The target was dTTP/UTP pyrophosphatase from Eubacteriales.

Target sequence: MALILASGSPRRRELMALIAPDYTVMTSDVDESKIAADTPAHLAQALATAKARAVAASHPEDIVCGFDTVVECDGEVFGKPHDEADALRMLRALSGCTHKVHTGVCICRGTRAAATVETTLVTFSSIEEEDLLAYVRTPEPYDKAGAYAIQGHAALWCVGIAGCYYNIMGLPVHRAAQLLRAFR

Starting nanobody, numbered sequentially along the chain: AVQLQASGGGFVQPGGSLRLSCAASGFTDDIDAIGWFRQAPGKEREFVSAIGWSDGSTYYADSVKGRFTISRDNSKNTVYLQMNSLRAEDTATYYCAAGVYDVSSGGENYYWGQGTQVTVSS

Backbone model:
């Protein structure tokens, strides 16, 4: 029986090592466009569950941990931006506001599953237009929900955080560790 | 550290095609995404396309959608940009860049390849 992280994210790999030093990374294809939910938080949970179950299907005796992170701004899900204009749209909406970051967590073995979602509030200062333009002309926003990385250059805009910081990076370490402990 | 080698630029007539390559080496496991950016003389650098390293998600600027295709060869750590239906406005130096999560600092870094020139003229 192995412990599997169903994510290739370098940040999740680093954070998972805090929970369990010995684990294996495996991913599988999930068509995220076919997964719907009634709230952004429920969507994150549903996507994390789908990712975990997709790997678990070929590893029925192993424990599989799945994660998915979305940014919510005024009820809208901000995924990864499609282009520079979309990144600017997202960041302008987040500027000077408090938004939510939801990370779904699913732990499963065979058909048994436990899932939850963790929410963190993030408050940004008003962001100068020149700084927004410079940021979107780097690779940082395009692989990140909400077009930003809190551990990257967007740190300069962060006024405050309420909740788990690691949740914003994509793995709520405390919640995940608690869920894993209860699952075993 | 990540090193990037961009190649495949050249001269082409309007309507022609080129394929750019970006070969990644070094600590490639920490790459989040590889993207293509371009800069024409006297203009700001702009986003062209990107591909997520772990999940293969693709992203395009509106100006290139339907004409350019980004792809990755998993066996070679190489990203390609197939550029079709080229226009004079596509003339620029093209740069590939990697967004990298740096485990030692816990932050994000960028690594930029040397540019490759694309010239579209009749």
């Amino acid at each position: 029986m192995a412990l599997i992280l169903a994510s290739g994210s370098p940040r999740r790999r680093e954070l998972m090592a805090l929970i369990a030093p010995d684990y294996t990374v495996m991913t599988s294809d999930v068509d995220e466009s076919k997964i719907a939910a009634d709230t952004p938080a429920h969507l994150a949970q549903a996507l994390a569950t789908a990712k975990a179950r997709a790997v678990a299907a070929s590893h029925p005796e192993d424990i599989v941990c799945g994660f998915d992170t979305v940014v919510e701004c005024d009820g809208e899900v901000f995924g990864k931006p499609h282009d520079e204009a979309d990144a600017l749209r997202m960041l302008r909406a987040l500027s000077g506001c408090t938004h939510k970051v939801h990370t779904g967590v699913c732990i499963c073995r065979g058909t048994r599953a436990a899932a939850t979602v963790e929410t963190t509030l993030v408050t940004f200062s008003s962001i100068e237009e020149e700084d927004l333009l410079a940021y979107v002309r780097t690779p940082e926003p395009y692989d990140k929900a909400g077009a930003y990385a809190i551990q990257g250059h967007a740190a300069l805009w962060c006024v405050g955080i309420a909740g788990c910081y690691y949740n914003i990076m994509g793995l709520p370490v405390h919640r995940a560790a608690q869920l894993l402990r209860a699952f075993r | 550290a990540v090193q990037l080698q961009a190649s495949g630029g050249g001269f082409v007539q309007p309507g022609g095609s080129l394929r750019l390559s970006c070969a990644a080496s070094g600590f490639t496991d920490d790459i989040d995404a590889i993207g293509w950016f371009r800069q024409a003389p006297g203009k700001e650098r702009e986003f062209v396309s990107a591909i997520g390293w772990s999940d293969g998600s693709t992203y395009y600027a509106d100006s290139v959608k339907g004409r350019f295709t980004i792809s990755r060869d998993n066996s070679k750590n190489t990203v390609y940009l197939q550029m079709n239906s080229l226009r004079a406005e596509d003339t620029a130096t093209y740069y590939c860049a990697a967004g990298v999560y740096d485990v030692s600092s816990g932050g994000e870094n960028y690594y930029w390849g040397q540019g490759t020139q694309v010239t579209v003229s009749s």

Every structure and binding effect described here was computed rather than measured.

The first variant carried E108S in the binder's CDR3. E108 had formed salt bridges with target R11 and K144, hydrogen-bonded to Q151, and lain against E140, A149, Q151 and G152. Modelled binding dropped, so the starting design remained the reference, the best design so far. The serine contacted only target Q151, and binder D30 also lost its salt bridge to target R13. Hydrogen bonds to Q151 apparently could not replace the glutamate's charge and reach.

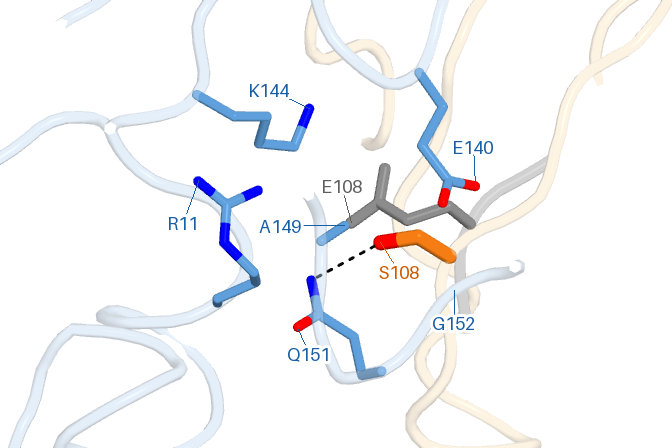
E108S, with the old side chain in gray, the new one in orange, and target residues including R11, K144 and Q151 in blue. Throughout, dashed lines are the polar contacts of just the one model drawn; a bond that most other predictions lack is treated as absent in the text.

G99D and N109D were made together in CDR3, where G99 had grazed target P139 and N109 had no lasting contact. The predicted interface was about as good as that of the reference, and neither mutation was kept. D99 met target P139 and E140 and formed a salt bridge with K144, while D109 found no partner. Repulsion from E140 may have offset the new attraction.

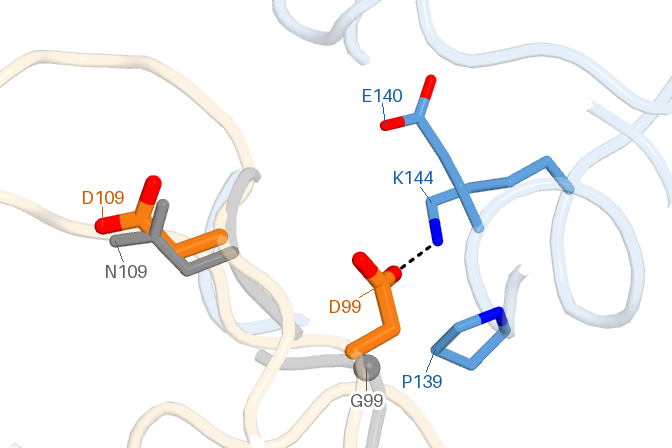
G99D and N109D, with target P139, E140 and K144.

Y59I replaced a CDR2 tyrosine that had rested on target K80 and Y142. The variant was predicted to bind about as strongly as the reference and was not retained. The isoleucine sat against target H82 and Y142, suggesting that another nonpolar side chain could stand in for the ring.

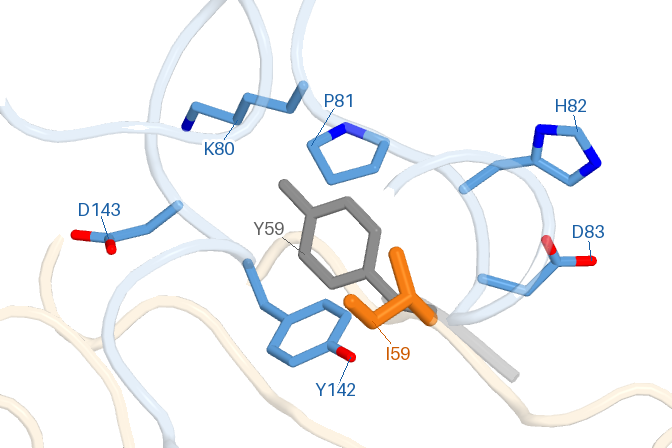
Y59I, with target K80, H82 and Y142.

Y101G removed a CDR3 side chain that had touched target P10, R11, E14, Q151 and M169 and hydrogen-bonded to E14. Computed binding came out far weaker than for the reference, and the mutation was dropped. The variant could not be placed reliably on the target. Glycine presumably left that broad patch uncovered and may have loosened the loop.

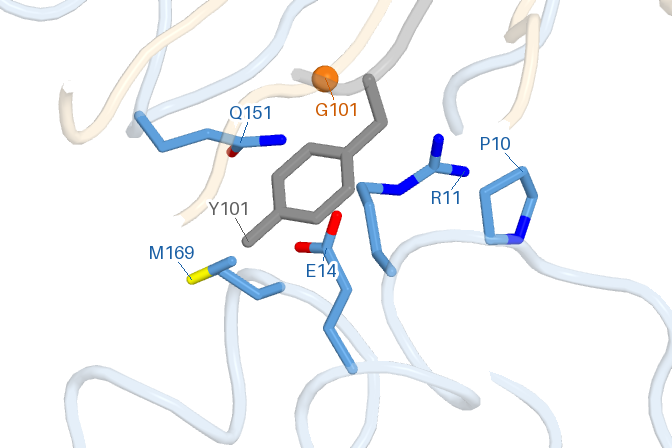
Y101G, with target P10, R11, E14, Q151 and M169.

Y59D changed the tyrosine lying against target K80 and Y142 to aspartate. Relative to the reference, it lowered predicted affinity sharply and was discarded. No dependable binding geometry emerged. Since isoleucine had been tolerated, the likely problem was a short, negative side chain near target D83 and D143, rather than loss of the ring itself.

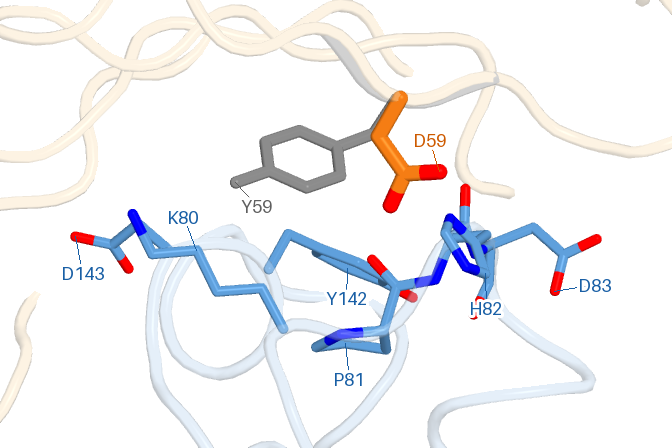
Y59D laid onto the earlier design's pose, with target K80, D83, Y142 and D143.

A33V altered a CDR1 alanine that had touched target D143. The mutation was expected to raise affinity, and this variant became the reference. The valine lay against target P139. Its branched hydrocarbon side chain probably suited the nonpolar proline ring, which binder F37, A97 and Y110 had already contacted in the starting design.

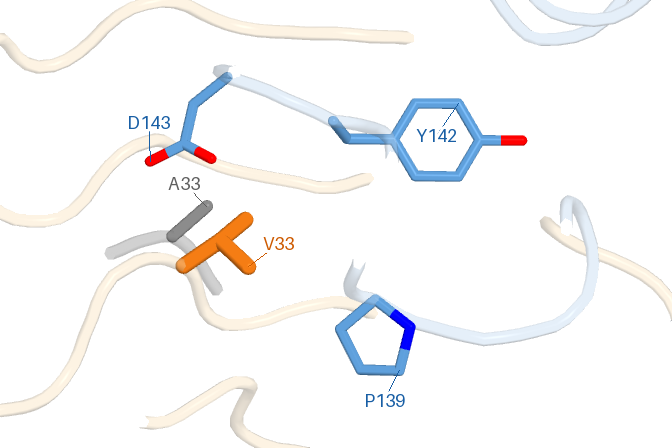
A33V, with target P139, Y142 and D143.

Y59F and Y101R were tried together. In the new reference, Y59 had touched target P81, Y142 and D143 and hydrogen-bonded to the D143 backbone, while Y101 still covered its patch around target P10 and M169. Modelled binding fell steeply, and the pair was set aside. F59 contacted target K80, H82, Y142 and D143, whereas R101 made only a salt bridge with target E14. Binder D29 and D30 also lost their bonds to target R13. Lost packing at position 101 would fit the glycine result, although neither mutation was isolated.

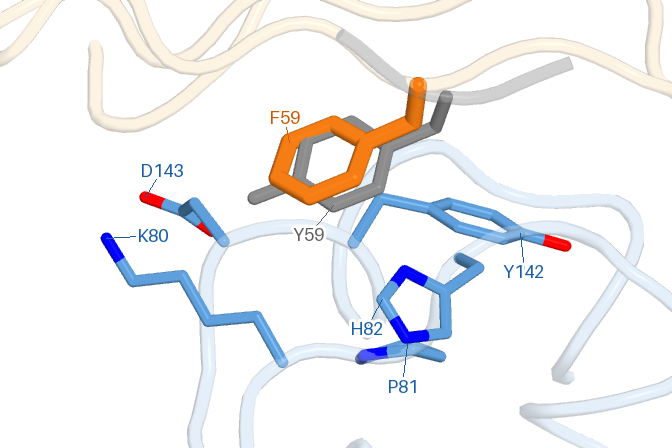
Y59F, with target K80, P81, H82, Y142 and D143.

D30N neutralized a CDR1 aspartate that had formed a salt bridge with target R13. The computed interface was likely equal to that of the reference, so D30 stayed. The asparagine hydrogen-bonded to target R13 and touched P10, which may have compensated for the missing charge.

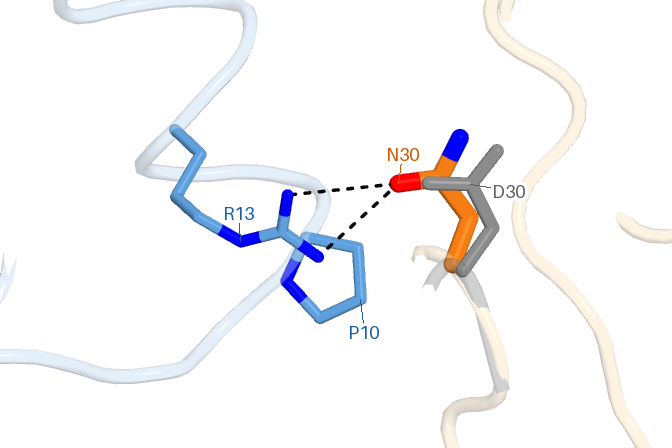
D30N, with target P10 and R13.

E108Y was combined with Y110F in CDR3. E108 had paired with target R11 and K144, while Y110 had rested on target T138, P139, E140 and H153, hydrogen-bonding to all but the proline. The variant was predicted to bind less strongly and was not kept. Y108 touched target E140 and K144, with a hydrogen bond to K144 but no salt bridges. F110 preserved the packing without the hydrogen bonds. From this variant alone, either loss could have been responsible.

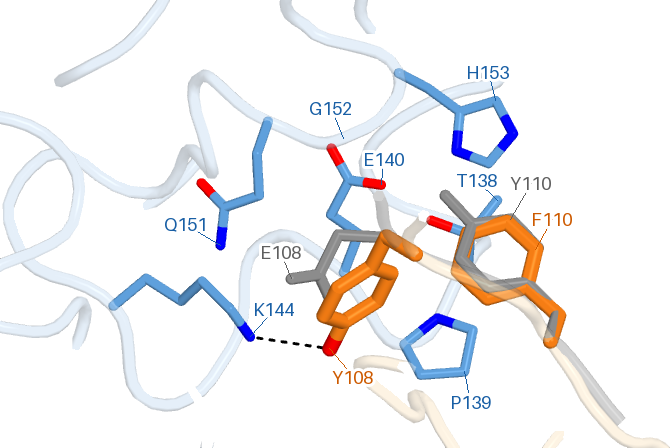
E108Y and Y110F, with target T138, P139, E140, K144 and H153.

E108V put valine in place of the glutamate that had bonded to target R11, K144 and Q151. Predicted binding came out far weaker than for the reference, which stood. The valine only brushed target E140, Q151 and G152, and binder Y101 lost contact with Q151. Unlike serine, valine had no side-chain hydrogen bond to offer this polar site, a possible reason for the large penalty.

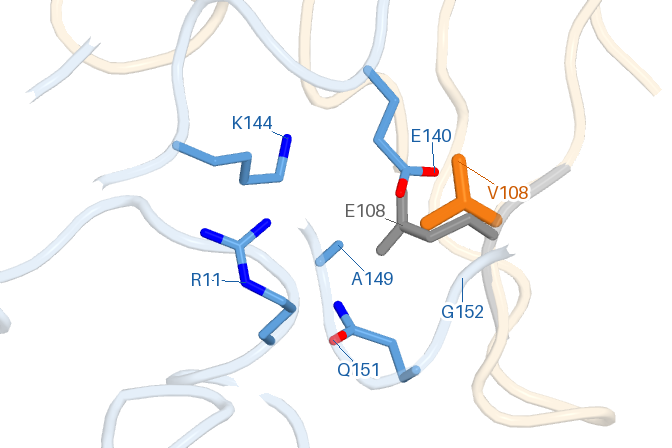
E108V, with target R11, E140, K144, Q151 and G152.

Y110F was then made alone, removing the hydroxyl from the tyrosine that had hydrogen-bonded to target T138, E140 and H153. It kept computed affinity near the reference level and was not adopted. The phenylalanine still lay against all three and P139, so the ring seemed to matter more than the hydroxyl. This pointed to E108Y as the main liability in the earlier pair.

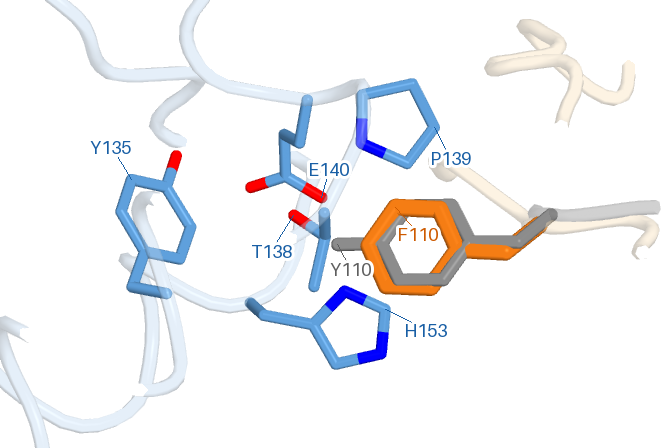
Y110F, with target T138, P139, E140 and H153.

E108D and Y110K shortened the acid that had reached target R11 and K144 and replaced the ring lying on target T138, P139, E140 and H153. Together they were expected to lower affinity greatly, and both were dropped. The modelled complex was too uncertain to assign contacts. Reduced reach, loss of the ring, or both could have accounted for the result.

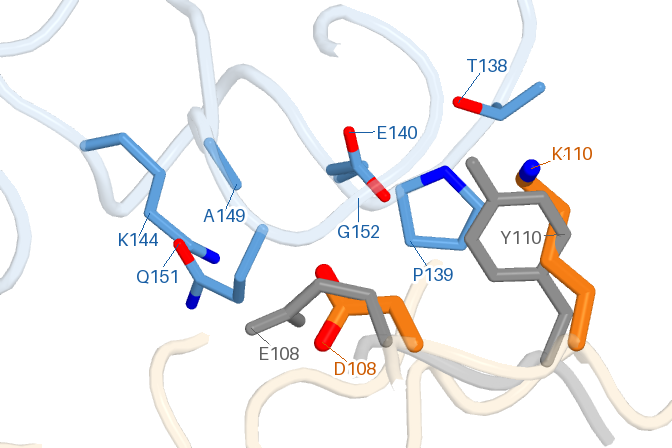
E108D and Y110K, with target T138, P139, E140, K144 and Q151.

V33M was tried with D55Q in CDR2. V33 had touched target P139, and D55 had formed a salt bridge with target K80. Modelled binding declined, leaving the reference unchanged. M33 still met P139, but Q55 made only glancing contact with the target's E32 and K51, and binder Y59 lost interactions with target Y142 and D143. The missing salt bridge and the bulkier methionine were both plausible causes.

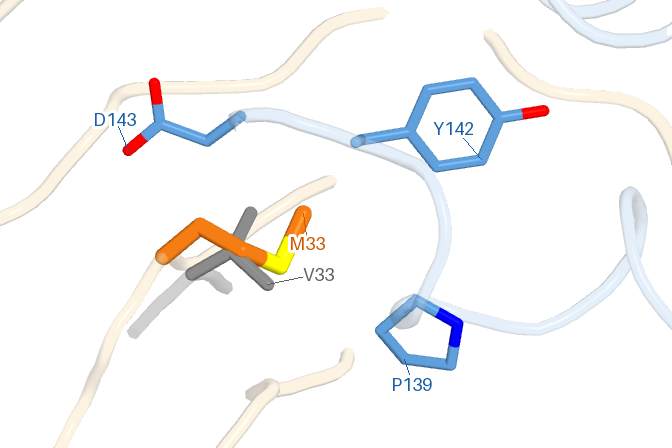
V33M, with target P139, Y142 and D143.

A98I enlarged a CDR3 residue that had scarcely reached target P139. The predicted interface was about level with that of the reference, and A98 stayed. The isoleucine was similarly peripheral, which may explain why its bulk added nothing. Binder Y110 lost hydrogen bonds to target T138 and E140, again at no evident cost.

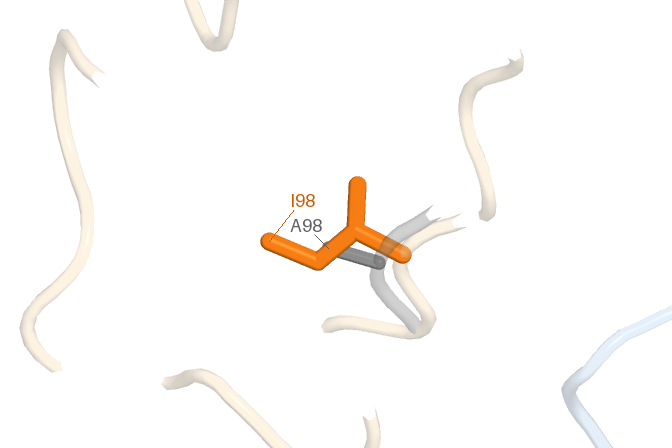
A98I, with no target residue near enough to be drawn.

D32E lengthened a CDR1 acid that had formed salt bridges with target R11 and K144. The variant was predicted to bind more strongly and became the reference, now carrying A33V and D32E. The glutamate kept both bridges and added contact with target P10. Its extra methylene probably improved the fit, even though it lay near the like-charged target D143 and binder E108 gave up its bridge to R11.

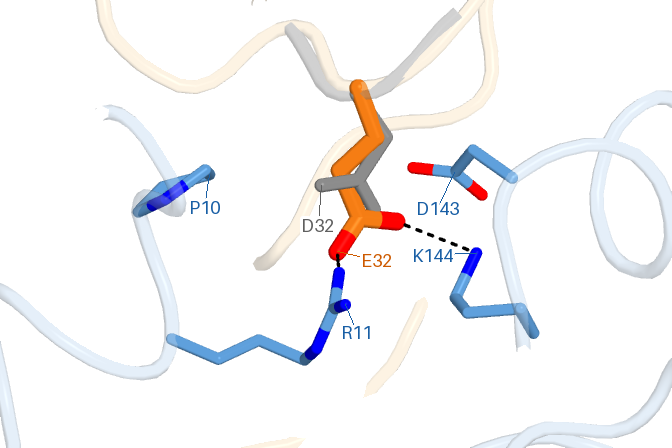
D32E, with target P10, R11, D143 and K144.

V33Q and A98T changed the valine resting on target P139 and the alanine that grazed it. Computed binding came out far weaker than for the reference, and neither was kept. Q33 hydrogen-bonded to the backbone of target P139 and touched D143, while T98 stayed marginal. Binder S54 and Y101 lost contact with target G8 and P10, respectively. A longer, polar residue at position 33 may have disturbed the fit, but an effect of A98T could not be excluded.

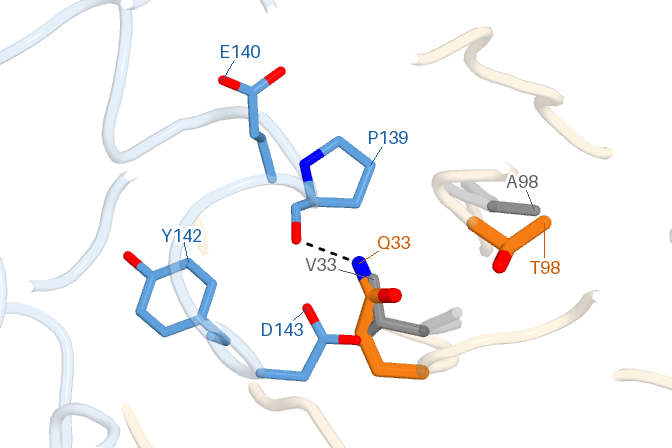
V33Q and A98T, with target P139, E140, Y142 and D143.

Y59K was paired with G99D. Y59 had touched target P81 and Y142 and hydrogen-bonded to the Y142 backbone, while G99 had skimmed target P139. Against the reference, the pair raised predicted affinity, and both were carried forward. K59 lay against target H82. D99 contacted target P139 and E140 and formed a salt bridge with K144, despite the nearby negative charges of E140 and D143. Binder E44 also gained a salt bridge to target R137. Lysine may have suited the acidic surroundings that seemed to disfavor aspartate at position 59. However, G99D had been tried before only with N109D on a different reference, so neither mutation could take sole credit.

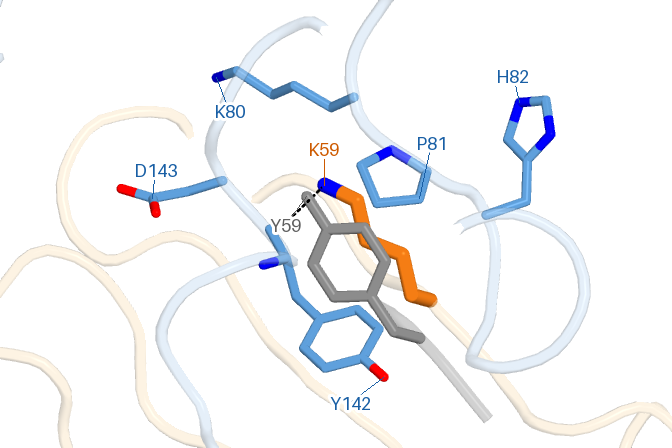
Y59K, with target K80, P81, H82, Y142 and D143.

The best design overall carried D32E, A33V, Y59K and G99D. Its interface was modelled with confidence, and it was predicted to bind far better than the starting nanobody.

Final sequence: AVQLQASGGGFVQPGGSLRLSCAASGFTDDIEVIGWFRQAPGKEREFVSAIGWSDGSTKYADSVKGRFTISRDNSKNTVYLQMNSLRAEDTATYYCAADVYDVSSGGENYYWGQGTQVTVSS

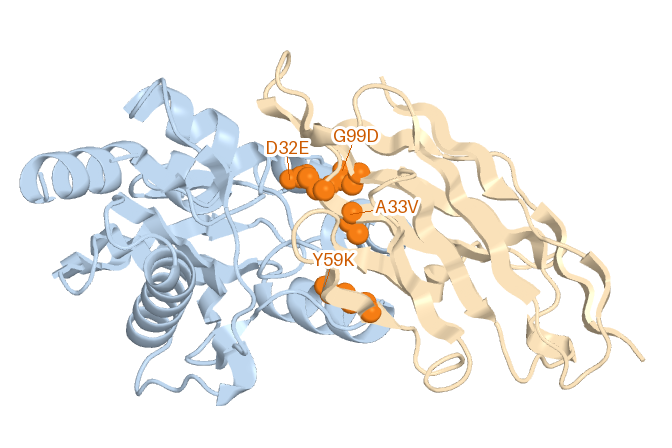
The whole final complex, with the target in pale blue, the binder in pale orange and the mutated side chains as orange spheres.

The predictions favored a binder that met the target's basic residues with acids of sufficient reach. Glutamate was preferred at binder position 32, facing target R11 and K144, and at 108, facing target K144 and Q151. Binder D55 and D99 added bridges to target K80 and K144, respectively, though their individual worth was unresolved. Position 30 accepted aspartate or asparagine opposite target R13.

For packing, the predictions favored tyrosine at binder position 101 across target P10, R11, E14 and M169, along with a compact valine at 33 and either tyrosine or phenylalanine at 110 against target P139. Binder position 59 accommodated tyrosine, isoleucine or, alongside D99, lysine. The changes they argued against were aspartate at 59, removal of the ring at 101, replacement of the glutamate at 108 and, on the weaker evidence of paired mutations, long side chains at 33.